The target is a peptidase C39 domain-containing protein from Enterobacterales.

Target sequence: MKTHPQYEPWLQGMLIIAKHYRLDFSAEHVRVTINHESQSPRQLVLEEMARQLGLGMRVVAAEAVSLDPWRLPLLAEFTGGQIAVITRMDNEGNVSLQFSGDGGLETTLTLEALGTRLKTLLVLRPLESTPDARGRLH

Starting nanobody (both chains are numbered sequentially): QVQLQESGGGLVQAGGSLRLSCAASGYIEGILNIGWYRQAPGKEREFVAAILSDGSIKYADSVKGRFTISRDNAKNTVYLQMNSLKPEDTAVYYCAALYLDDEFQRYWGQGTQVTVSS

Predicted starting complex, target first:
């Protein structure tokens, strides 16, 4: 199934985060919804995509200080339009990322290099009623 | 800043082999990763294989050790050796490089057609 080109990179990033939280979801269902709702404002479309994957979404300040380890994983948009999930940060200021569409390839940047290129930074967390991958609720 | 030129595509029988080349020119020192993507008619572009700047390599599951990516630093060229080709490998193959610049840009080649006949 074709998806709207604007949103596919975001969906791929959200799927990485959903997998981190072991959520059971249908990416195909999300793609169908995007194709019907792509005329809505971008933030509303992103919020609905996240909701369909069992995730709540919040925009945070796109600054390096927002990259505390407790906030990871985070979904990022860079000034050049690339979308990535920030997965890890070490004690030496190195940050690991997985760019949308790169098949799980991890790229490492310094926190400084990352921070000067950030445009949008999102926190995604499981909605309270979302079952995990094993089908458990609560 | 970076120009990528693919070559080596063509028509091949199922079970055959092809070797794709991606010649990089311009400022290449800023490349974070470089690799291959493909797009079949009516489908989304999908990841095939890539090399990180540290030499790490990643393949898509669908190419299951049939494909081998390599790099010749003296020629600034990345290769994709494609063996045991199947009709489902038919696609336009693109070389792409992720570049560390102010905009964090990804640069794409023009693509080369690979057609695998049964």
């Amino acid at each position: 199934m074709k998806t709207h080109p604007q949103y596919e990179p975001w969906l791929q990033g959200m799927l990485i985060i959903a997998k981190h939280y072991r959520l059971d979801f249908s990416a195909e269902h999300v793609r169908v919804t995007i194709n019907h709702e792509s005329q809505s404002p971008r933030q509303l479309v992103l919020e609905e995509m996240a909701r369909q994957l069992g995730l709540g979404m919040r925009v945070v300040a796109a600054e390096a200080v927002s990259l505390d380890p407790w906030r990871l994983p985070l979904l990022a948009e860079f000034t050049g339009g690339q979308i990535a999930v920030i997965t890890r940060m070490d004690n030496e200021g190195n940050v690991s990322l997985q760019f949308s569409g790169d098949g799980g390839l991890e790229t490492t940047l310094t926190l400084e290099a990352l921070g000067t290129r950030l445009k949008t930074l999102l926190v995604l967390r499981p909605l309270e009623s979302t079952p995990d991958a094993r089908g458990r609720l609560h | 800043q970076v120009q990528l030129q693919e070559s080596g595509g063509g028509l091949v029988q199922a079970g055959g082999s092809l070797r794709l080349s991606c010649a990089a020119s311009g400022y290449i020192e800023g490349i974070l990763n470089i690799g291959w993507y493909r797009q079949a008619p009516g489908k989304e572009r999908e990841f095939v294989a890539a090399i990180l700047s540290d030499g790490s390599i990643k393949y898509a599951d669908s190419v299951k050790g049939r494909f081998t990516i390599s790099r010749d630093n003296a020629k600034n060229t990345v290769y994709l050796q494609m063996n045991s080709l199947k009709p489902e490998d038919t696609a336009v193959y693109y070389c792409a490089a992720l570049y560390l610049d102010d905009e964090f840009q990804r640069y794409w080649g023009q693509g080369t057609q690979v057609t695998v006949s049964s």

Every structure here, and every gain, loss or lack of change, is computed rather than measured.

## Round 1: position 101

Proline in place of the binder's Asp101, in CDR3, is predicted to weaken binding. The aspartate's backbone hydrogen-bonds to target Arg117, whereas proline makes no lasting contact, and binder residues 102 and 103 trade a hydrogen bond to target Thr79. Proline's ring probably restricts a backbone that needs to reach Arg117.

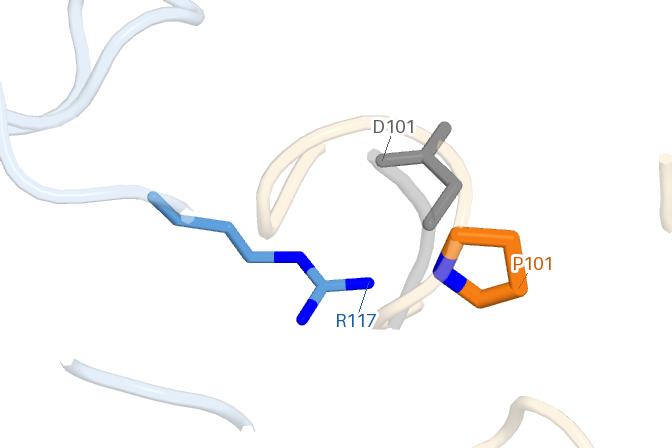
Proline in place of Asp101 near Arg117, with the old side chain gray, the new one orange and the target blue. Here and below, any dashes link polar atoms that lie close in one sampled model; the text follows the consensus of the predictions, so the two can differ.

## Round 2: position 32

With threonine in place of Leu32 in CDR1, the modelled interface deteriorates. Leucine rests against Thr107 and Leu109 on a target strand, and the variant cannot be placed reliably. Threonine may be too short and polar to cover this patch.

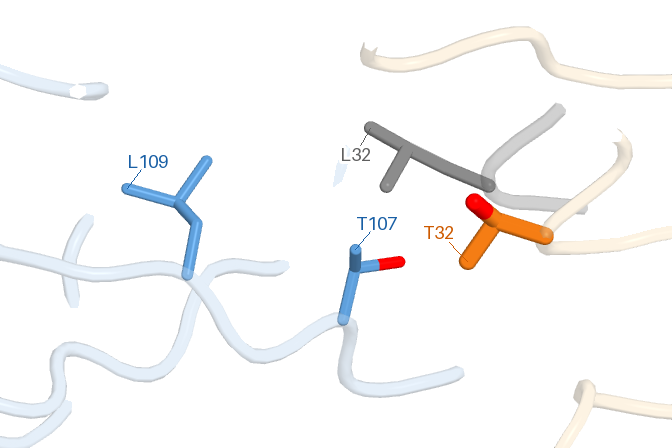
Threonine in place of Leu32, with target Thr107 and Leu109.

## Round 3: position 104

A nanobody with tryptophan in place of Phe104 is expected to be a much weaker binder. This CDR3 phenylalanine sits among target Phe78, Phe99, Leu109 and Arg117, a largely hydrophobic cluster. Tryptophan yields no trustworthy pose, suggesting that its larger ring does not fit.

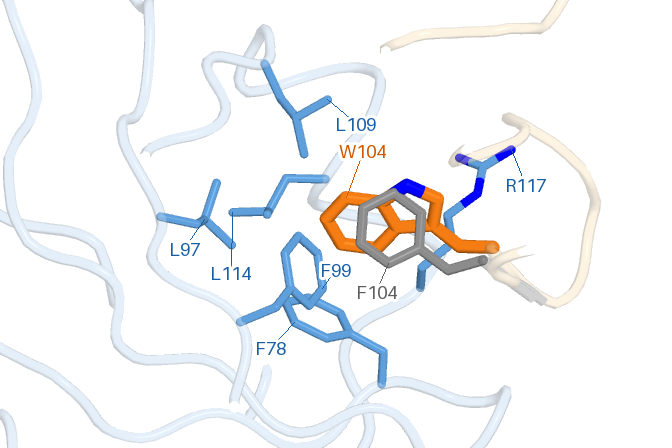
Tryptophan in place of Phe104, with target residues including Phe78, Phe99, Leu109 and Arg117.

## Round 4: position 106

Valine in place of Arg106, in CDR3, is predicted to weaken binding. Arginine forms a salt bridge with the target's Asp102, and the valine variant's position on the target is uncertain. A short, uncharged side chain presumably cannot replace that pairing.

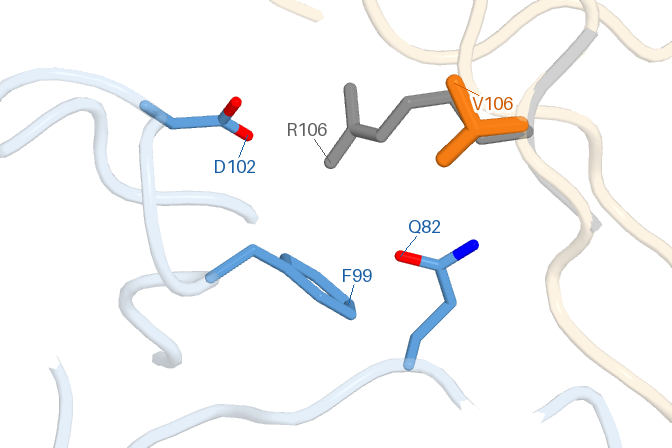
Valine in place of Arg106, laid onto the template's pose, with target Gln82, Phe99 and Asp102.

## Round 5: position 103

The modelled interface deteriorates with proline in place of Glu103 in CDR3. Glutamate lies against target Gly80, but proline meets target Leu109 in a shifted pose. The binder's Asp102 gains a salt bridge to target Arg117, while binder Leu32, Leu98 and Asp101 lose their contacts with Leu109, Phe99 and Arg117, respectively. Stiffening the loop seems to cost more than the salt bridge returns.

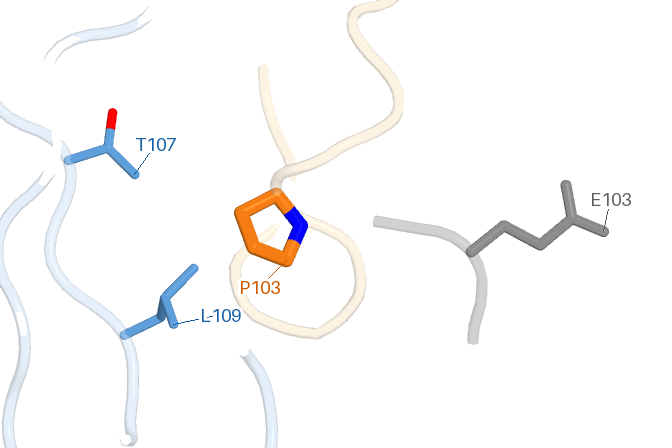
Proline in place of Glu103, with the old binder laid onto the new pose, near target Thr107 and Leu109.

## Round 6: position 33

Leucine in place of Asn33, in CDR1, is predicted to strengthen binding, and the variant becomes the template. Asparagine packs against target Leu105, whereas leucine only grazes the target's Asp102, Leu105 and Thr107. Elsewhere, binder Glu44 settles against target Lys2 and Thr3, and binder Leu98 against Gln82, though Leu32 leaves Leu109. Leucine's own light contacts do not explain the gain, which may be indirect.

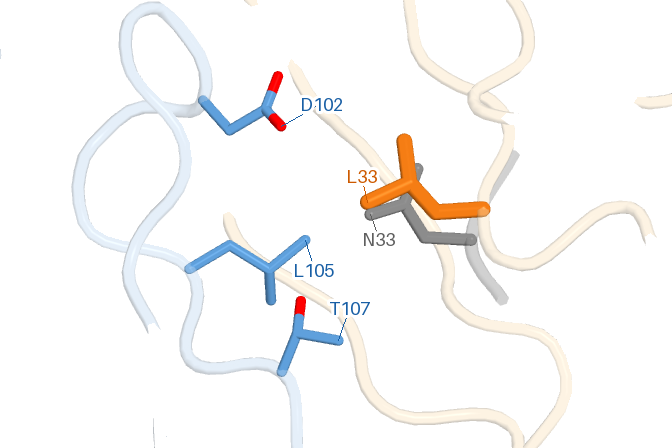
Leucine in place of Asn33, with target Asp102, Leu105 and Thr107.

## Round 7: position 98

With lysine in place of Leu98 in CDR3, the design is expected to be a far weaker binder. Leucine nestles against target Gln82 and Phe99, and no dependable pose emerges with lysine. A charged group is probably unwelcome on this nonpolar contact.

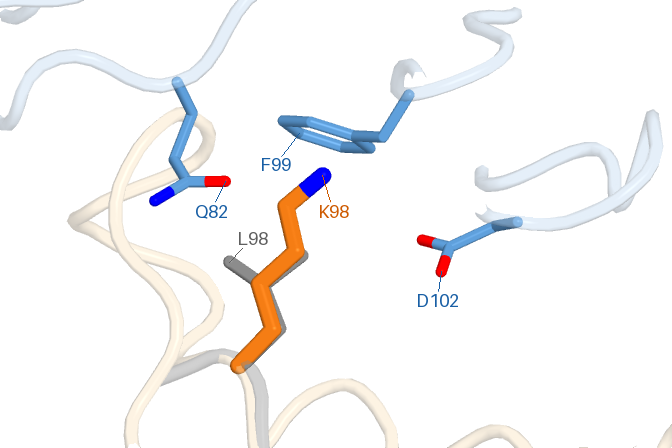
Lysine in place of Leu98, laid onto the template's pose, with target Gln82, Phe99 and Asp102.

## Round 8: position 57

Threonine in place of Ile57, in CDR2, leaves predicted binding about the same, and the template keeps isoleucine. Both residues merely brush target Leu105, so the side chain probably matters little. Binder residues 32, 33 and 58 pick up some packing, while Glu44 loses contacts near the target's N-terminus.

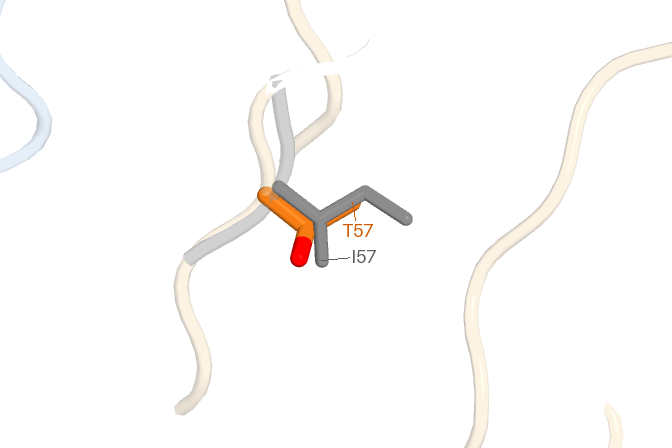
Threonine in place of Ile57, with no target residue close enough to be drawn.

## Round 9: positions 54 and 101

With serine in place of Asp54 in CDR2 and glycine in place of Asp101 in CDR3, the modelled interface improves greatly. Both substitutions enter the template. Position 54 has no stable target contact before or after, and glycine keeps the backbone hydrogen bond to target Arg117.

Binder Phe104 now reaches target Leu114, Arg106 packs against Gln82, and Leu33 against the target's Asp102. Binder Leu32 loses Thr107, and Glu44 loosens its hold on the target's N-terminus. Glycine's flexibility may let CDR3 settle, or shedding negative charge may help, but neither substitution can be credited alone.

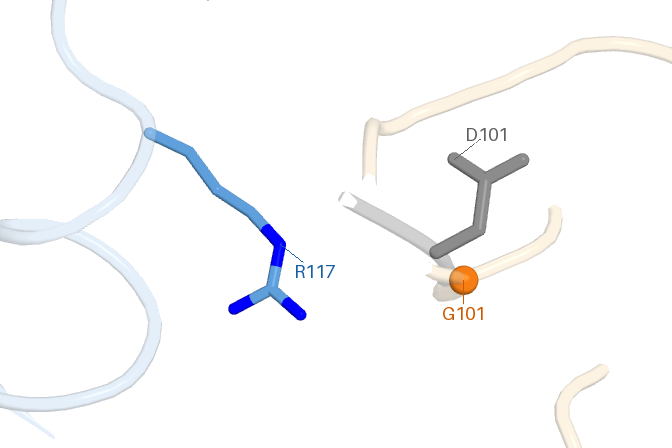
Glycine in place of Asp101, with target Arg117.

## Round 10: position 100

Aspartate in place of Leu100, in CDR3, is predicted to weaken binding sharply. Leucine packs against target Arg117, and aspartate forms a salt bridge with it instead. The charge pair apparently fails to repay the lost nonpolar packing and the cost of stripping water from a carboxylate.

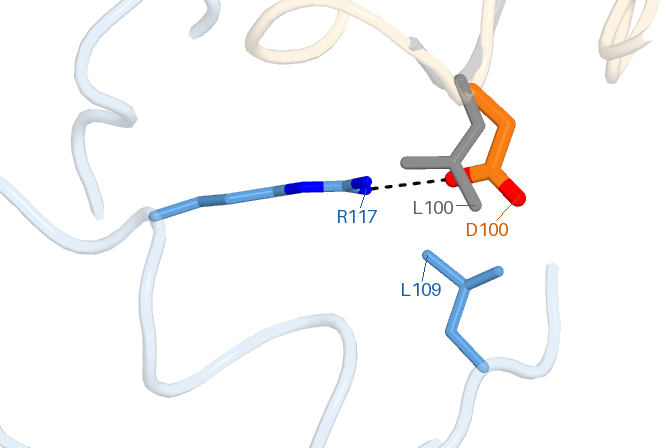
Aspartate in place of Leu100, with target Leu109 and Arg117.

## Round 11: position 106

Serine in place of Arg106 gives what is expected to be a much weaker binder. In this template, arginine packs against and hydrogen-bonds to target Gln82, bonds to the backbone of target Ser100, and keeps its salt bridge to the target's Asp102. The serine variant has no convincing pose. Like valine, serine likely lacks the reach and charge this site calls for.

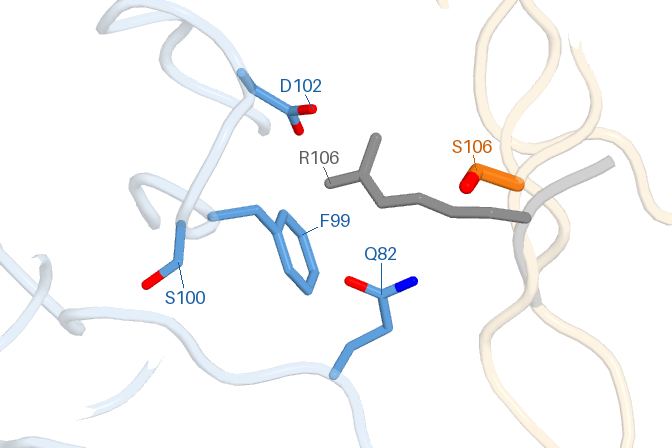
Serine in place of Arg106, with target Gln82, Phe99, Ser100 and Asp102.

## Round 12: position 58

The modelled interface holds roughly level with arginine in place of Lys58 in CDR2, so lysine stays. Lysine lies along target Gly103 and Leu105. Arginine also covers Gly104 and hydrogen-bonds to the backbone of both glycines. These bonds may simply replace ones the loop would make with water.

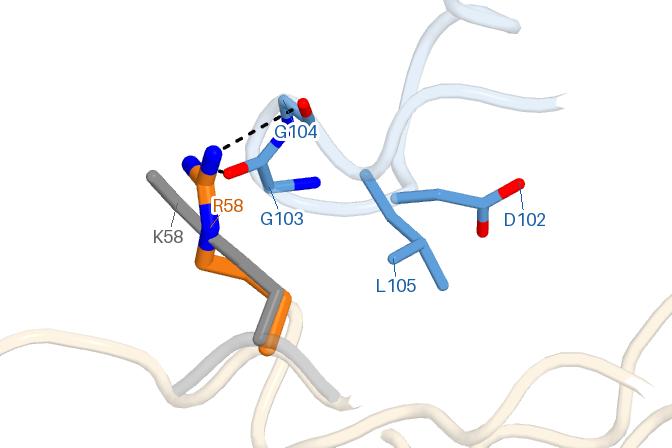
Arginine in place of Lys58, with the target loop from Asp102 to Leu105.

## Round 13: position 52

Tryptophan in place of Leu52, in CDR2, makes the modelled interface deteriorate severely. Leucine contacts target Leu105 and Thr107, while the tryptophan variant cannot be positioned with confidence. The bulky ring probably crowds this stretch of the target.

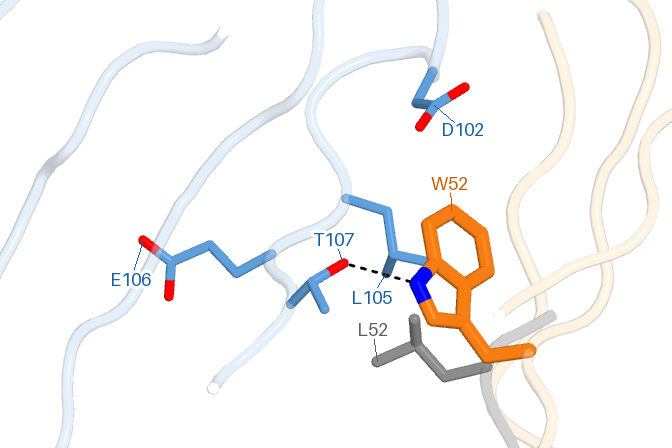
Tryptophan in place of Leu52, with target Asp102, Leu105, Glu106 and Thr107.

## Round 14: position 52

Threonine in place of Leu52 is predicted to strengthen binding and is carried into the template. It keeps the contact with target Leu105 but gives up Thr107. Binder Leu32 regains Thr107 and Leu33 packs against Leu105, although Lys58 leaves Gly103. Taken with the tryptophan result, this suggests that a smaller residue makes room for CDR1.

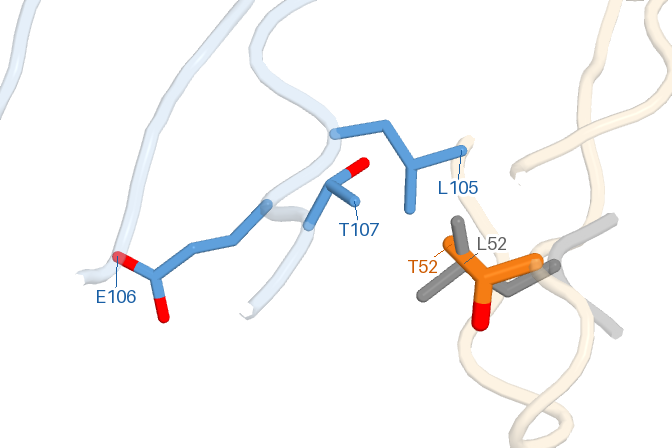
Threonine in place of Leu52, with target Leu105, Glu106 and Thr107.

## Round 15: position 104

Leucine in place of Phe104 makes little difference to predicted binding, and phenylalanine is retained. Leucine still meets target Phe78, Gln82 and Phe99, but not Leu109, Leu114 or Arg117. Binder Leu100 moves against Leu109, perhaps compensating, while Leu33 slips off Leu105. The cluster seems to tolerate a smaller hydrophobic residue more readily than a larger one.

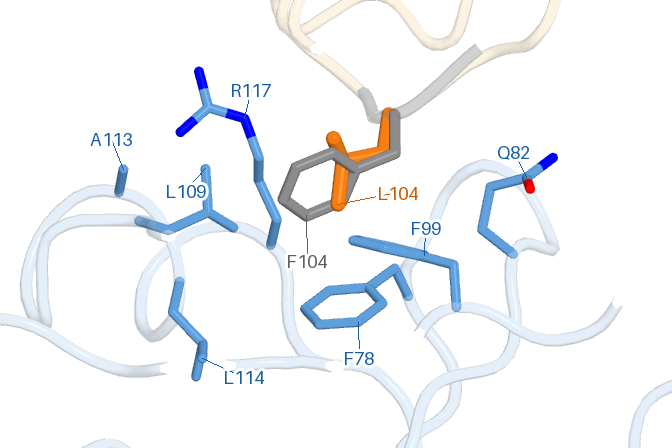
Leucine in place of Phe104, with target residues including Phe78, Gln82, Phe99, Leu109, Leu114 and Arg117.

## Final design and target preferences

The best design is the template from round 14, with Leu33, Thr52, Ser54 and Gly101. Its interface is modelled with confidence, and it is expected to be a far stronger binder than the starting nanobody.

Final sequence: QVQLQESGGGLVQAGGSLRLSCAASGYIEGILLIGWYRQAPGKEREFVAAITSSGSIKYADSVKGRFTISRDNAKNTVYLQMNSLKPEDTAVYYCAALYLGDEFQRYWGQGTQVTVSS

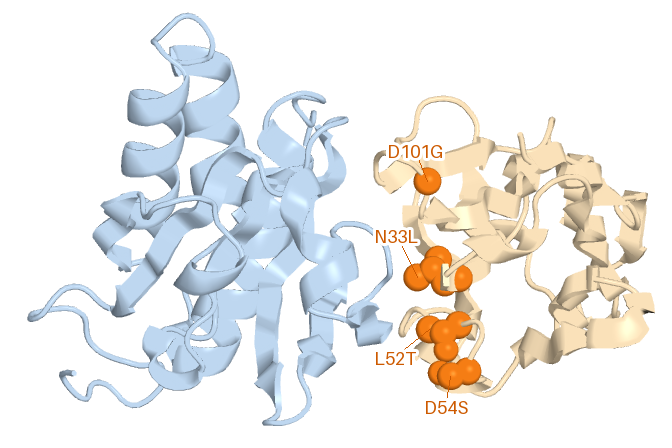
The final complex, with the target pale blue, the binder pale orange and side chains that differ from the start as orange spheres.

The predictions favor a CDR3 that covers the target's hydrophobic cluster, with phenylalanine or leucine at binder position 104 against target Phe78 and Phe99, Leu98 against Gln82 and Phe99, and Leu100 against Arg117. They also favor binder Arg106, whose length and charge link the target's Gln82, Ser100 and Asp102. Position 101 reaches target Arg117 through its backbone, and glycine does well there, at least alongside Ser54.

Along the target's 102–109 stretch, the models prefer leucines at binder positions 32 and 33 and a compact threonine at 52, and accept lysine or arginine at 58. Framework Tyr37, Glu44 and Phe47 also touch the target, but their preferences are untested.

The predictions argue against tryptophan at binder positions 52 and 104, proline at 101 and 103, threonine at 32, short uncharged residues at 106, lysine at 98 and aspartate at 100. At this site, a new salt bridge or hydrogen bond does not by itself improve predicted binding.